Scientist: Let's start with the two sequences. The target is a metalloendopeptidase from Penaeus, a shrimp, and this may be only one domain of it: MTYDRSKVVGRSVVPRQQKEAQEMTSLRAVLLVAAVAYGAEAASLCSGVGGCKSRQDAVDPLTKDDLGELRGENLEVAPPLEEREKLRSSSAIHPWPGAQVPYAVWGAQATKDMVETALSFLEDHTCVNFTKRDGEARYLLIKEGDGGCWTSSLGYPSSDKKVTINLGPGCVHGSQIRHEVMHALGFPHEHTRPDRADYVSIKWANIKESAKSQYYMDERYPTMEVPYDLHSIMHYGKFDFAVDKSQPTMVPDPWVDGGLGGHSLSWRDKRKVNVFYQCPDV
The binder is a 92-residue minibinder, which begins as: MKWKYIDIKYKNLDLDKKKELAKQIIKVLLSEGGYVFVYQNGKGYEVKDSKDIEKILSKIDLKKPFTLQLESEDGPLLVDFDGNTLRIRYKE

This is the structural model for those sequences.
């Protein structure tokens, strides 16, 4: 089914009156979803209780009486999502046990030196320790290689295998190494946080199709009650993966002058590591 | 701006009812314009029209939590399924 409303057809400029109508449309969507959800709840209650009027209670619409009763008995106003979500995101991503990360480095001596510097920085600002691998089945391998800058998985691996950081041509510098190590410690890109919509708008039409998945929300993100960081070393820029490079793919809301993301670990990047690894107060 | 919540707690939301409810909600989201997604366990699927709904829902485990999202210029609308609880999240 193709949605056939004129306001979905690619208009780039929105007058104030159109903006107000669009805001009412968003609230309309909320109310329609709630109506569907209450309808299913009402039908479920009637079928299970036996005290409902038979077939008439099985039809949709939400009546004033149905809404009142469902609201009082079966609907809760839960605390804000960020208060409930702090531990949920860690269920699929695990910190390294004891904040100890066995590691190995493969590459030229200059690469090894840069890696050691990046790891030492994290040791100086967190309780995470990087120890040269001595037979451990689960460890971090940081290597030079072909095929760009990447980390094979997030956090402590679930099986006896390594987490690999690949440093391809152009990747061997402190900023990129620290970015990849943050992935290995368990952190996805910042703009994939469940609360990202408070801070950035995604311009989906201008994202290369092959890169859209990089902008999906990641419910596993360990936010650790640390506020969203527009300048995180893990945050994408305004124009990354643009089809039309004159237009952004990501816009901060409210507007922030300058770029998004950062070239070094922010204090919030360090804070997230320290909370996720349960570092003692030092 | 702050997040708002509507929570609905069902007595028994079996997998067939959950699937049908998700399909009906996705149809509503598609009718509003914008981009519609299904997320589970860090993986997302875009729903481009109603013909995609069955295929995409077959790719997720309905026994585990998942989220439906409408993303538009007017702000986010998310619907979280978690056991017998459905949460509608939106920003006002």
Which part of the target is in play?

Colleague: A surface with two characters. One part is a greasy helix face on the target, running from about Ala29 to Tyr38, with the target strand from Gly68 to Glu73 nearby. The other is a set of loops carrying Trp204, Tyr216 and Met217. Charges surround both: Asp66, Asp198 and Asp253 are acidic, while Arg71, Arg84, Arg196 and Lys212 are basic. Every structure and every effect on binding we discuss is computed, taken from how a structure prediction model rates the interface; none is measured.

Scientist: Take the W3K/L86M mutant first. Trp3 is on the binder's first strand and Leu86 on its last, and the model settles on no dependable placement for the starting design, so neither has a contact I can name. Tighter or looser binding after the two substitutions?

Colleague: Tighter, by prediction, so this mutant becomes the parent sequence. Lys3 now lies against target Asp198 and forms a salt bridge with it, while Met86 packs on target Ala37. Opposite charges probably help at position 3, but the two changes came together, so neither can claim the gain.

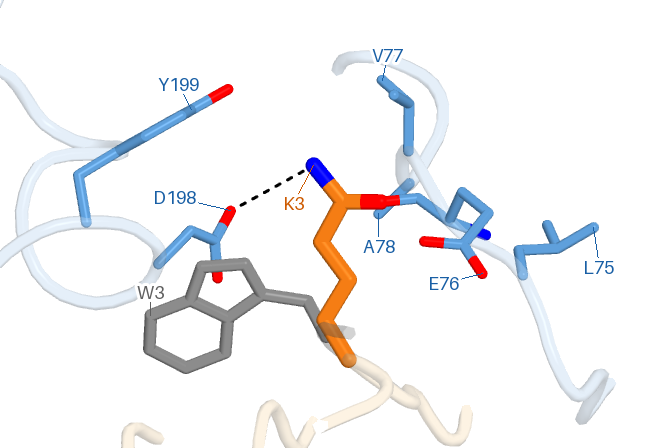
Close-up of W3K, with the old binder laid onto the new pose: old side chain gray, new one orange, and target residues including Asp198 and Tyr199 blue. These views use one predicted model apiece and draw its polar contacts as dashes; some don't hold up in repeat predictions, and the text doesn't count them.

Scientist: Next is D74G. Asp74 sits in a binder loop and rests against target Ser26. Does the binder bind the target better with glycine there?

Colleague: No, worse, according to the prediction, and the parent sequence stays. Gly74 makes a hydrogen bond to Ser26 through its backbone, and binder Glu71 gains a salt bridge with target Arg196. But the pose shifts: Arg89 loses its hydrogen bond to the backbone of target Pro194, and Lys91 no longer packs on Asp198. Those losses may outweigh the gains.

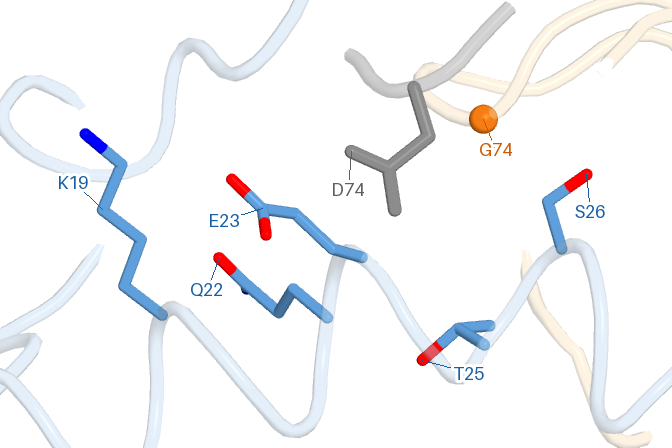
Close-up of D74G, with target residues Gln22, Thr25 and Ser26 among those drawn.

Scientist: Now K17R. Lys17, on the binder's first helix, packs on target Asp66 and forms a salt bridge with it. Is binding to the target preserved in this variant?

Colleague: Yes, essentially preserved in the prediction, though with no gain, so the parent sequence is unchanged. Arg17 keeps the positive charge but loses the salt bridge, making only slight contact with target Leu62. Elsewhere, binder Lys91 gains a hydrogen bond to the backbone of target Ala197, which may compensate.

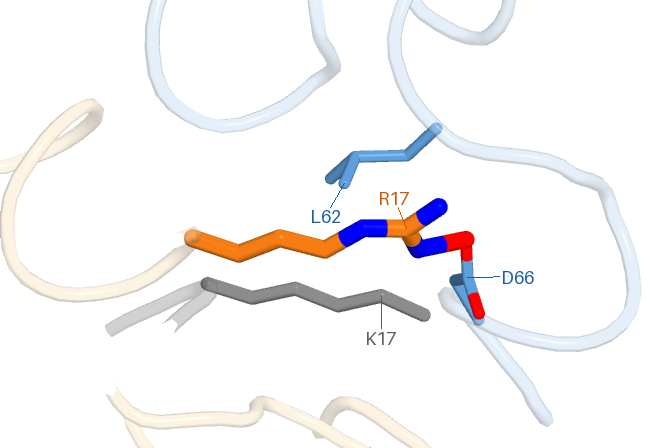
Close-up of K17R, with target residues Leu62 and Asp66.

Scientist: Back to the loop, with D74L. In the parent sequence Asp74 still rests on target Ser26. Is binding lost with leucine?

Colleague: Yes, predicted binding declines, and the parent sequence is kept. The model gives no reliable placement for Leu74, so there are no new contacts to read. One inference fits both substitutions tried here: neither glycine nor leucine supplies a polar side chain beside Ser26.

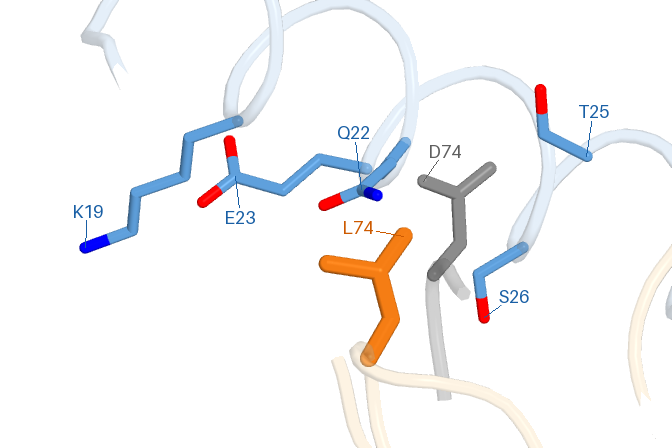
Close-up of D74L, with target residues Gln22, Thr25 and Ser26 among those drawn.

Scientist: One residue earlier, E73I. Glu73 is in the same loop and packs on target Gln22. Tighter or looser binding after that substitution?

Colleague: Much looser, the model predicts, so the parent sequence stands. Ile73 has no dependable position against the target. A greasy side chain is likely a poor replacement for a charged one next to polar Gln22, though the contacts can't confirm that.

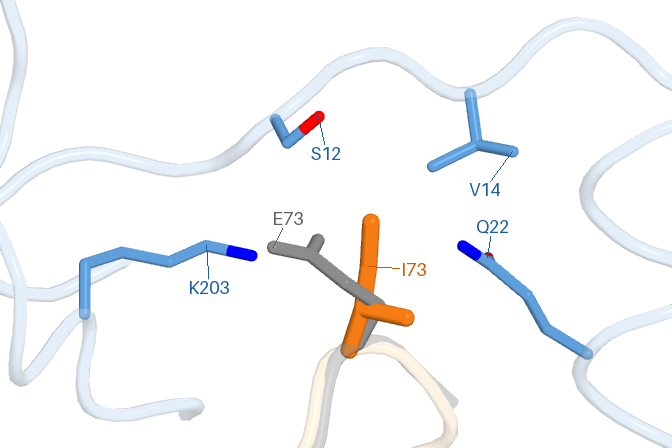
Close-up of E73I, with the variant laid onto the earlier design's pose and target residues including Gln22 and Lys203.

Scientist: V28I, then. Val28 is on the binder's first helix and packs on target Leu32. Does the binder bind the target better with isoleucine?

Colleague: Yes, better, by prediction, and V28I is carried forward into the parent sequence. Ile28 reaches Leu32, Val33 and Val36 on the target helix. Nearby, Gln24 now packs on Val36 and Glu32 on Thr25, while Ile25 lets go of Val36. Binder Lys9 also comes close to target Arg71, a pairing of like charges. The likely benefit is the extra greasy surface at position 28.

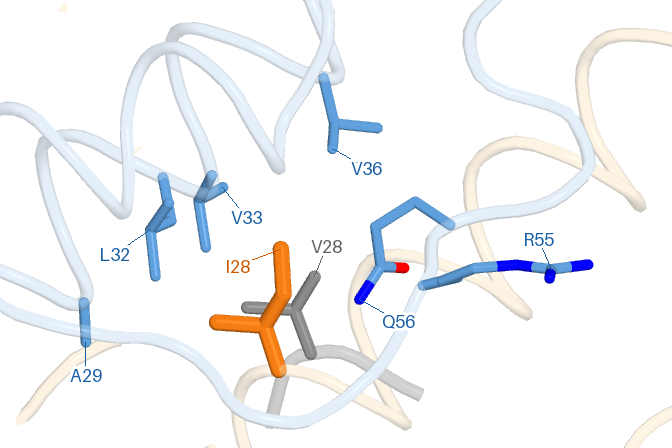
Close-up of V28I, with target residues Leu32, Val33 and Val36 among those drawn.

Scientist: Next, Y39F. Tyr39 is on the binder's second strand and packs on target Tyr216 and Met217. Is binding preserved in this variant?

Colleague: Preserved and improved, in the prediction, so Phe39 joins the parent sequence. It keeps both of those contacts. The pose shifts, bringing Asp7 onto target Ala78, Tyr35 onto Ala205 and Leu78 onto Ala197, at the cost of backbone hydrogen bonds from Asp7 and Lys9 to the target strand. Perhaps the ring matters here and the hydroxyl does not.

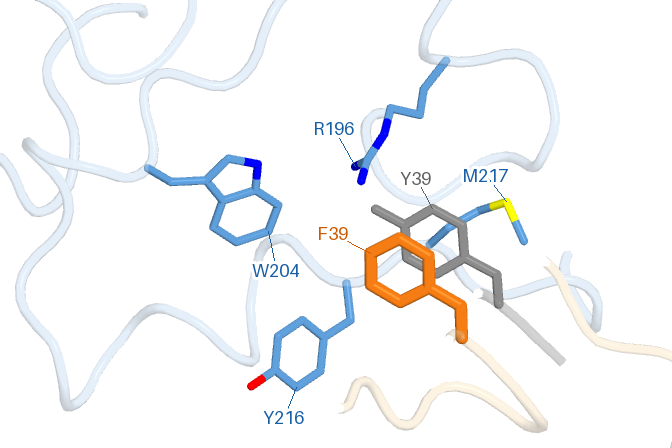
Close-up of Y39F, with target residues Arg196, Trp204, Tyr216 and Met217.

Scientist: What about Q69Y? Gln69 is on the binder's fourth strand and makes only marginal contact with target Arg196 and Ala197. Is binding lost with tyrosine?

Colleague: No, it's gained, as far as the model can tell, and Tyr69 enters the parent sequence. It packs on target Trp204 and hydrogen bonds to it. The pose moves too: Glu46 gains a salt bridge with target Lys212, while Asp7 and Leu78 lose their packing on Ala78 and Ala197, and Glu71 loses a hydrogen bond to the backbone of Ile202. An aromatic side chain that can also hydrogen bond probably suits Trp204.

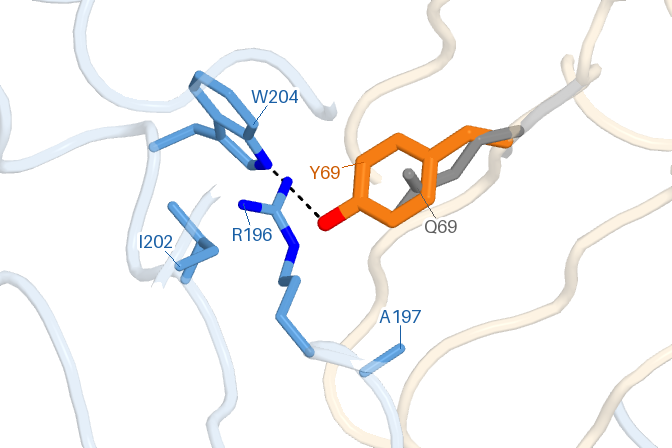
Close-up of Q69Y, with target residues Arg196, Ala197, Ile202 and Trp204.

Scientist: N12S next. Asn12 is in a binder loop and has no lasting contact with the target. Tighter or looser binding after the substitution?

Colleague: Neither, really, by prediction, and the parent sequence stays. The pose shifts, and Ser12 comes just within reach of target Asp65 and Asp66. Swapping one small polar residue for another, where little is touched, would be expected to matter little.

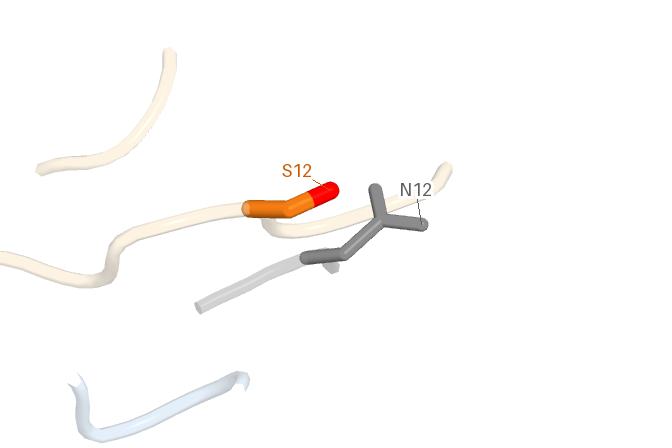
Close-up of N12S, where no target residue is close enough to be drawn.

Scientist: Then E46Y. Glu46, on the binder's third strand, now holds that salt bridge with target Lys212. Does the binder bind the target better with tyrosine?

Colleague: No, far worse in the prediction, so Glu46 remains. Tyr46 has no trustworthy placement. Tyrosine normally carries no negative charge, so it can't replace the salt bridge with Lys212, and that is the likeliest reason.

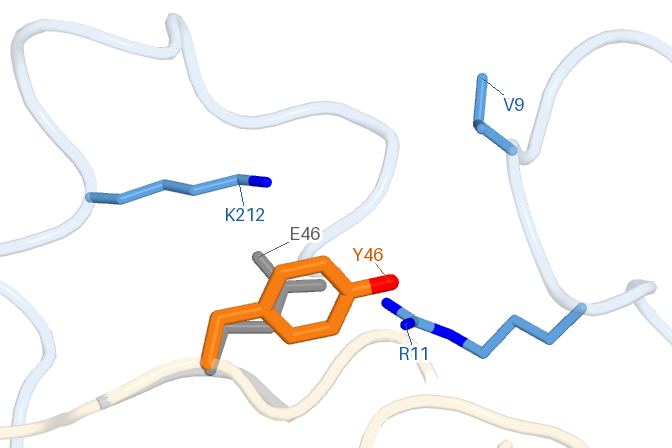
Close-up of E46Y, with the variant laid onto the earlier design's pose and target residues Val9, Arg11 and Lys212.

Scientist: Now a double mutant, K3W/F39Y, which restores the starting residues at both positions. Lys3 has its salt bridge with target Asp198, and Phe39 packs on target Tyr216 and Met217. Is binding preserved?

Colleague: No, it's sharply reduced, the model predicts, and the parent sequence is kept. Neither Trp3 nor Tyr39 has a reliable contact. Tryptophan can't form the salt bridge with Asp198, which may contribute, but the pair doesn't show how much each change costs.

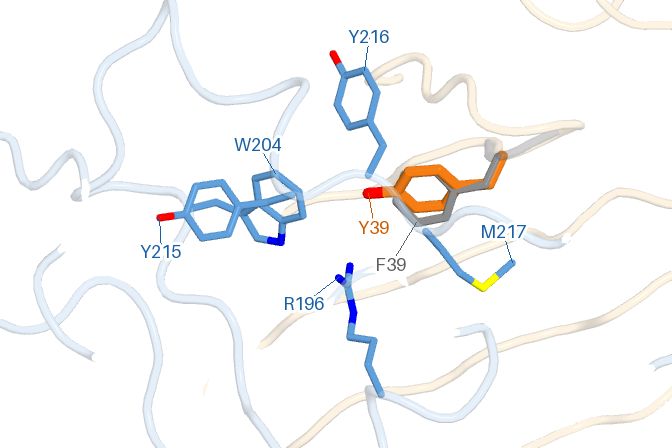
Close-up of F39Y, with the variant laid onto the earlier design's pose and target residues including Trp204, Tyr216 and Met217.

Scientist: R89I is next. Arg89 is on the binder's last strand, and its side chain hydrogen bonds to the backbone of target Pro194. Is binding lost with isoleucine?

Colleague: Yes, predicted binding falls steeply, and Arg89 stays in the parent sequence. Ile89 finds no dependable position. Its side chain can't hydrogen bond, so the link to Pro194 cannot be kept, which plausibly explains much of the drop.

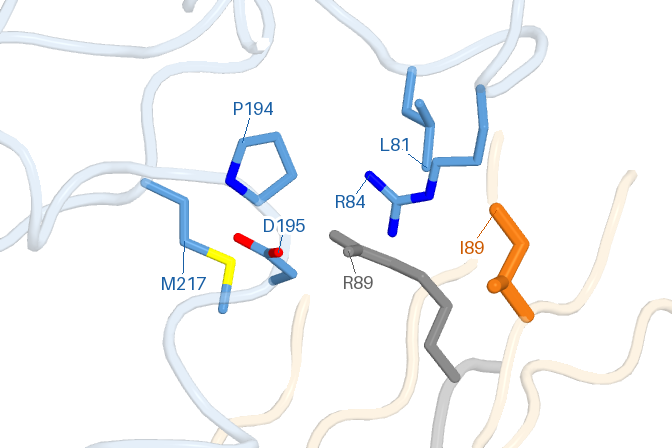
Close-up of R89I, with target residues Arg84, Pro194 and Asp195 among those drawn.

Scientist: Consider K11R. Lys11 is in a binder loop, and its side chain has no steady partner on the target. Tighter or looser binding?

Colleague: About the same, by prediction, so the parent sequence doesn't change. The pose shifts and Arg11 packs on target Asn74. The positive charge is retained, and the added contact seems to bring no clear advantage.

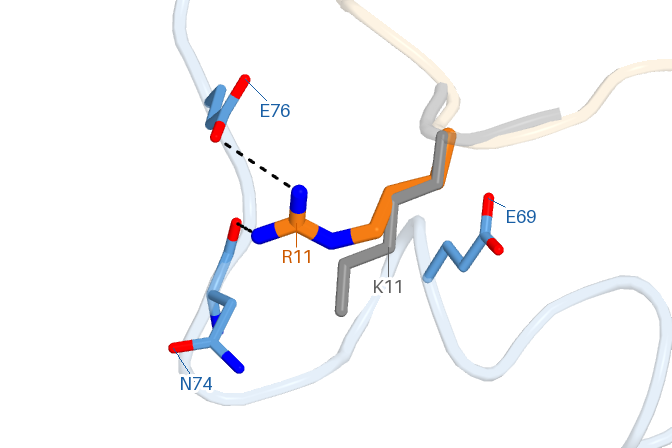
Close-up of K11R, with the old binder laid onto the new pose and target residues Glu69, Asn74 and Glu76.

Scientist: And P76A? Pro76 is on the binder's fifth strand and packs on target Ala197. Does the binder bind the target better with alanine?

Colleague: Yes, better, in the model's estimate, and Ala76 goes into the parent sequence. Yet Ala76 makes less contact with Ala197 than proline did. The one listed gain is distant: Glu20, on the first helix, now packs on target Val59. The contacts don't really explain this result.

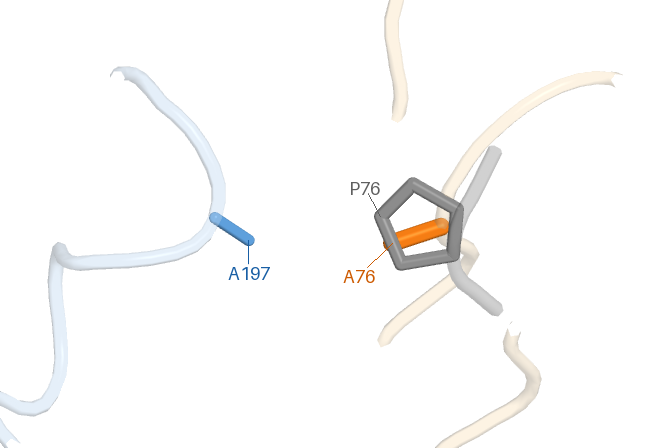
Close-up of P76A, with target residue Ala197.

Scientist: Position 28 again, with I28F. In the current parent sequence Ile28 packs on target Leu32 and Val33. Is binding preserved with phenylalanine?

Colleague: No, it's greatly reduced in the prediction, and Ile28 stays. Phe28 touches Ala29, Leu32 and Val33, and Ile25 regains Val36. But the pose shifts, and the binder loses backbone hydrogen bonds from Lys9 to Gly68 and from Lys11 to Asp66, plus the packing of Tyr10 on Leu62. The ring may simply be too large here, where the step from valine to isoleucine was not.

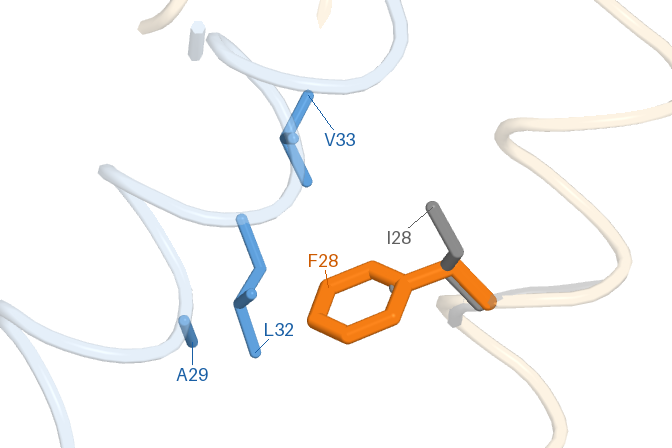
Close-up of I28F, with the old binder laid onto the new pose and target residues Ala29, Leu32 and Val33.

Scientist: Then G44S. Gly44 is on the binder's third strand and only grazes target Tyr216. Is binding lost with serine?

Colleague: Yes, predicted binding drops heavily, and Gly44 is retained. Ser44 has no reliable placement, so the contacts offer no explanation. Perhaps even a small side chain is unwelcome there, but that is a guess.

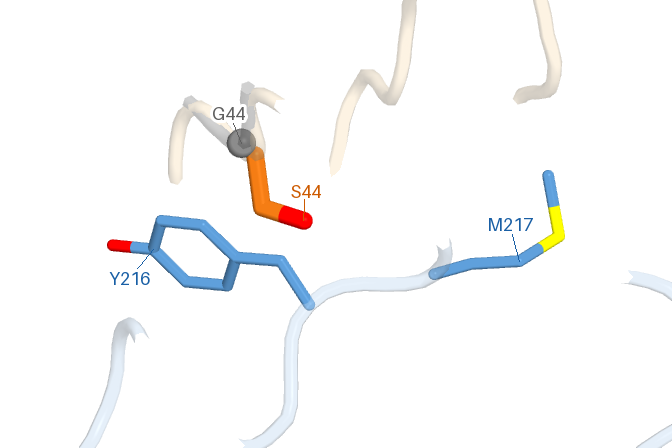
Close-up of G44S, with the variant laid onto the earlier design's pose and target residues Tyr216 and Met217.

Scientist: So which design comes out on top?

Colleague: The parent sequence as it stood after P76A. It carries W3K, V28I, Y39F, Q69Y, P76A and L86M, and is predicted to bind far better than the starting design: MKKKYIDIKYKNLDLDKKKELAKQIIKILLSEGGYVFVFQNGKGYEVKDSKDIEKILSKIDLKKPFTLYLESEDGALLVDFDGNTMRIRYKE

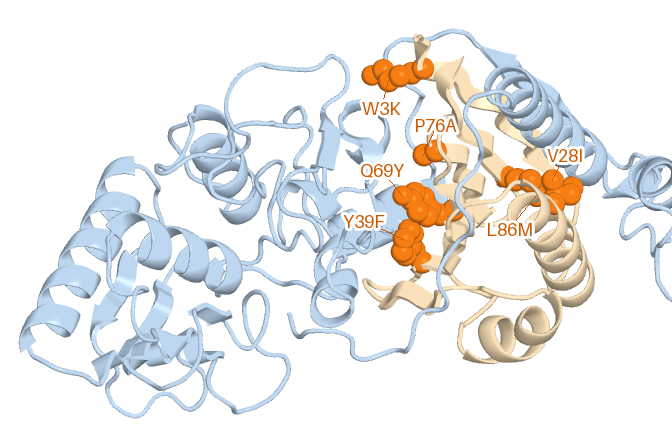
The whole final complex, with the target pale blue, the binder pale orange, and the side chains that differ from the start shown as orange spheres.

Scientist: What does this target want from a binder, then?

Colleague: The predictions favor matching each part of the surface in kind. Against the target helix, position 28 wants a mid-sized greasy side chain: isoleucine does better than valine, and phenylalanine much worse. Near Tyr216 and Met217, phenylalanine at position 39 is favored over tyrosine. Facing Trp204, tyrosine at position 69 adds both packing and a hydrogen bond.

Around these, charged and polar side chains matter. Keep Glu46 for Lys212 and Arg89 for the backbone of Pro194. Lys3 suits Asp198, though it was only ever changed alongside another residue, so its own share is uncertain, as is that of Met86. In the loop, keep Glu73 and Asp74, since every replacement tried there is predicted to weaken binding.

Positions 11, 12 and 17 look forgiving, at least toward similar residues. Alanine is preferred to proline at 76 and glycine to serine at 44, for reasons the contacts leave open.

What to avoid is a greasy residue at 73, 74 or 89, an uncharged one at 46, or a bulky ring at 28. Other predicted contacts, such as Asp7 with Arg71 and Lys91 with Asp253, look worth keeping, but no substitution tests them. Whether any of these designs really binds is still unknown.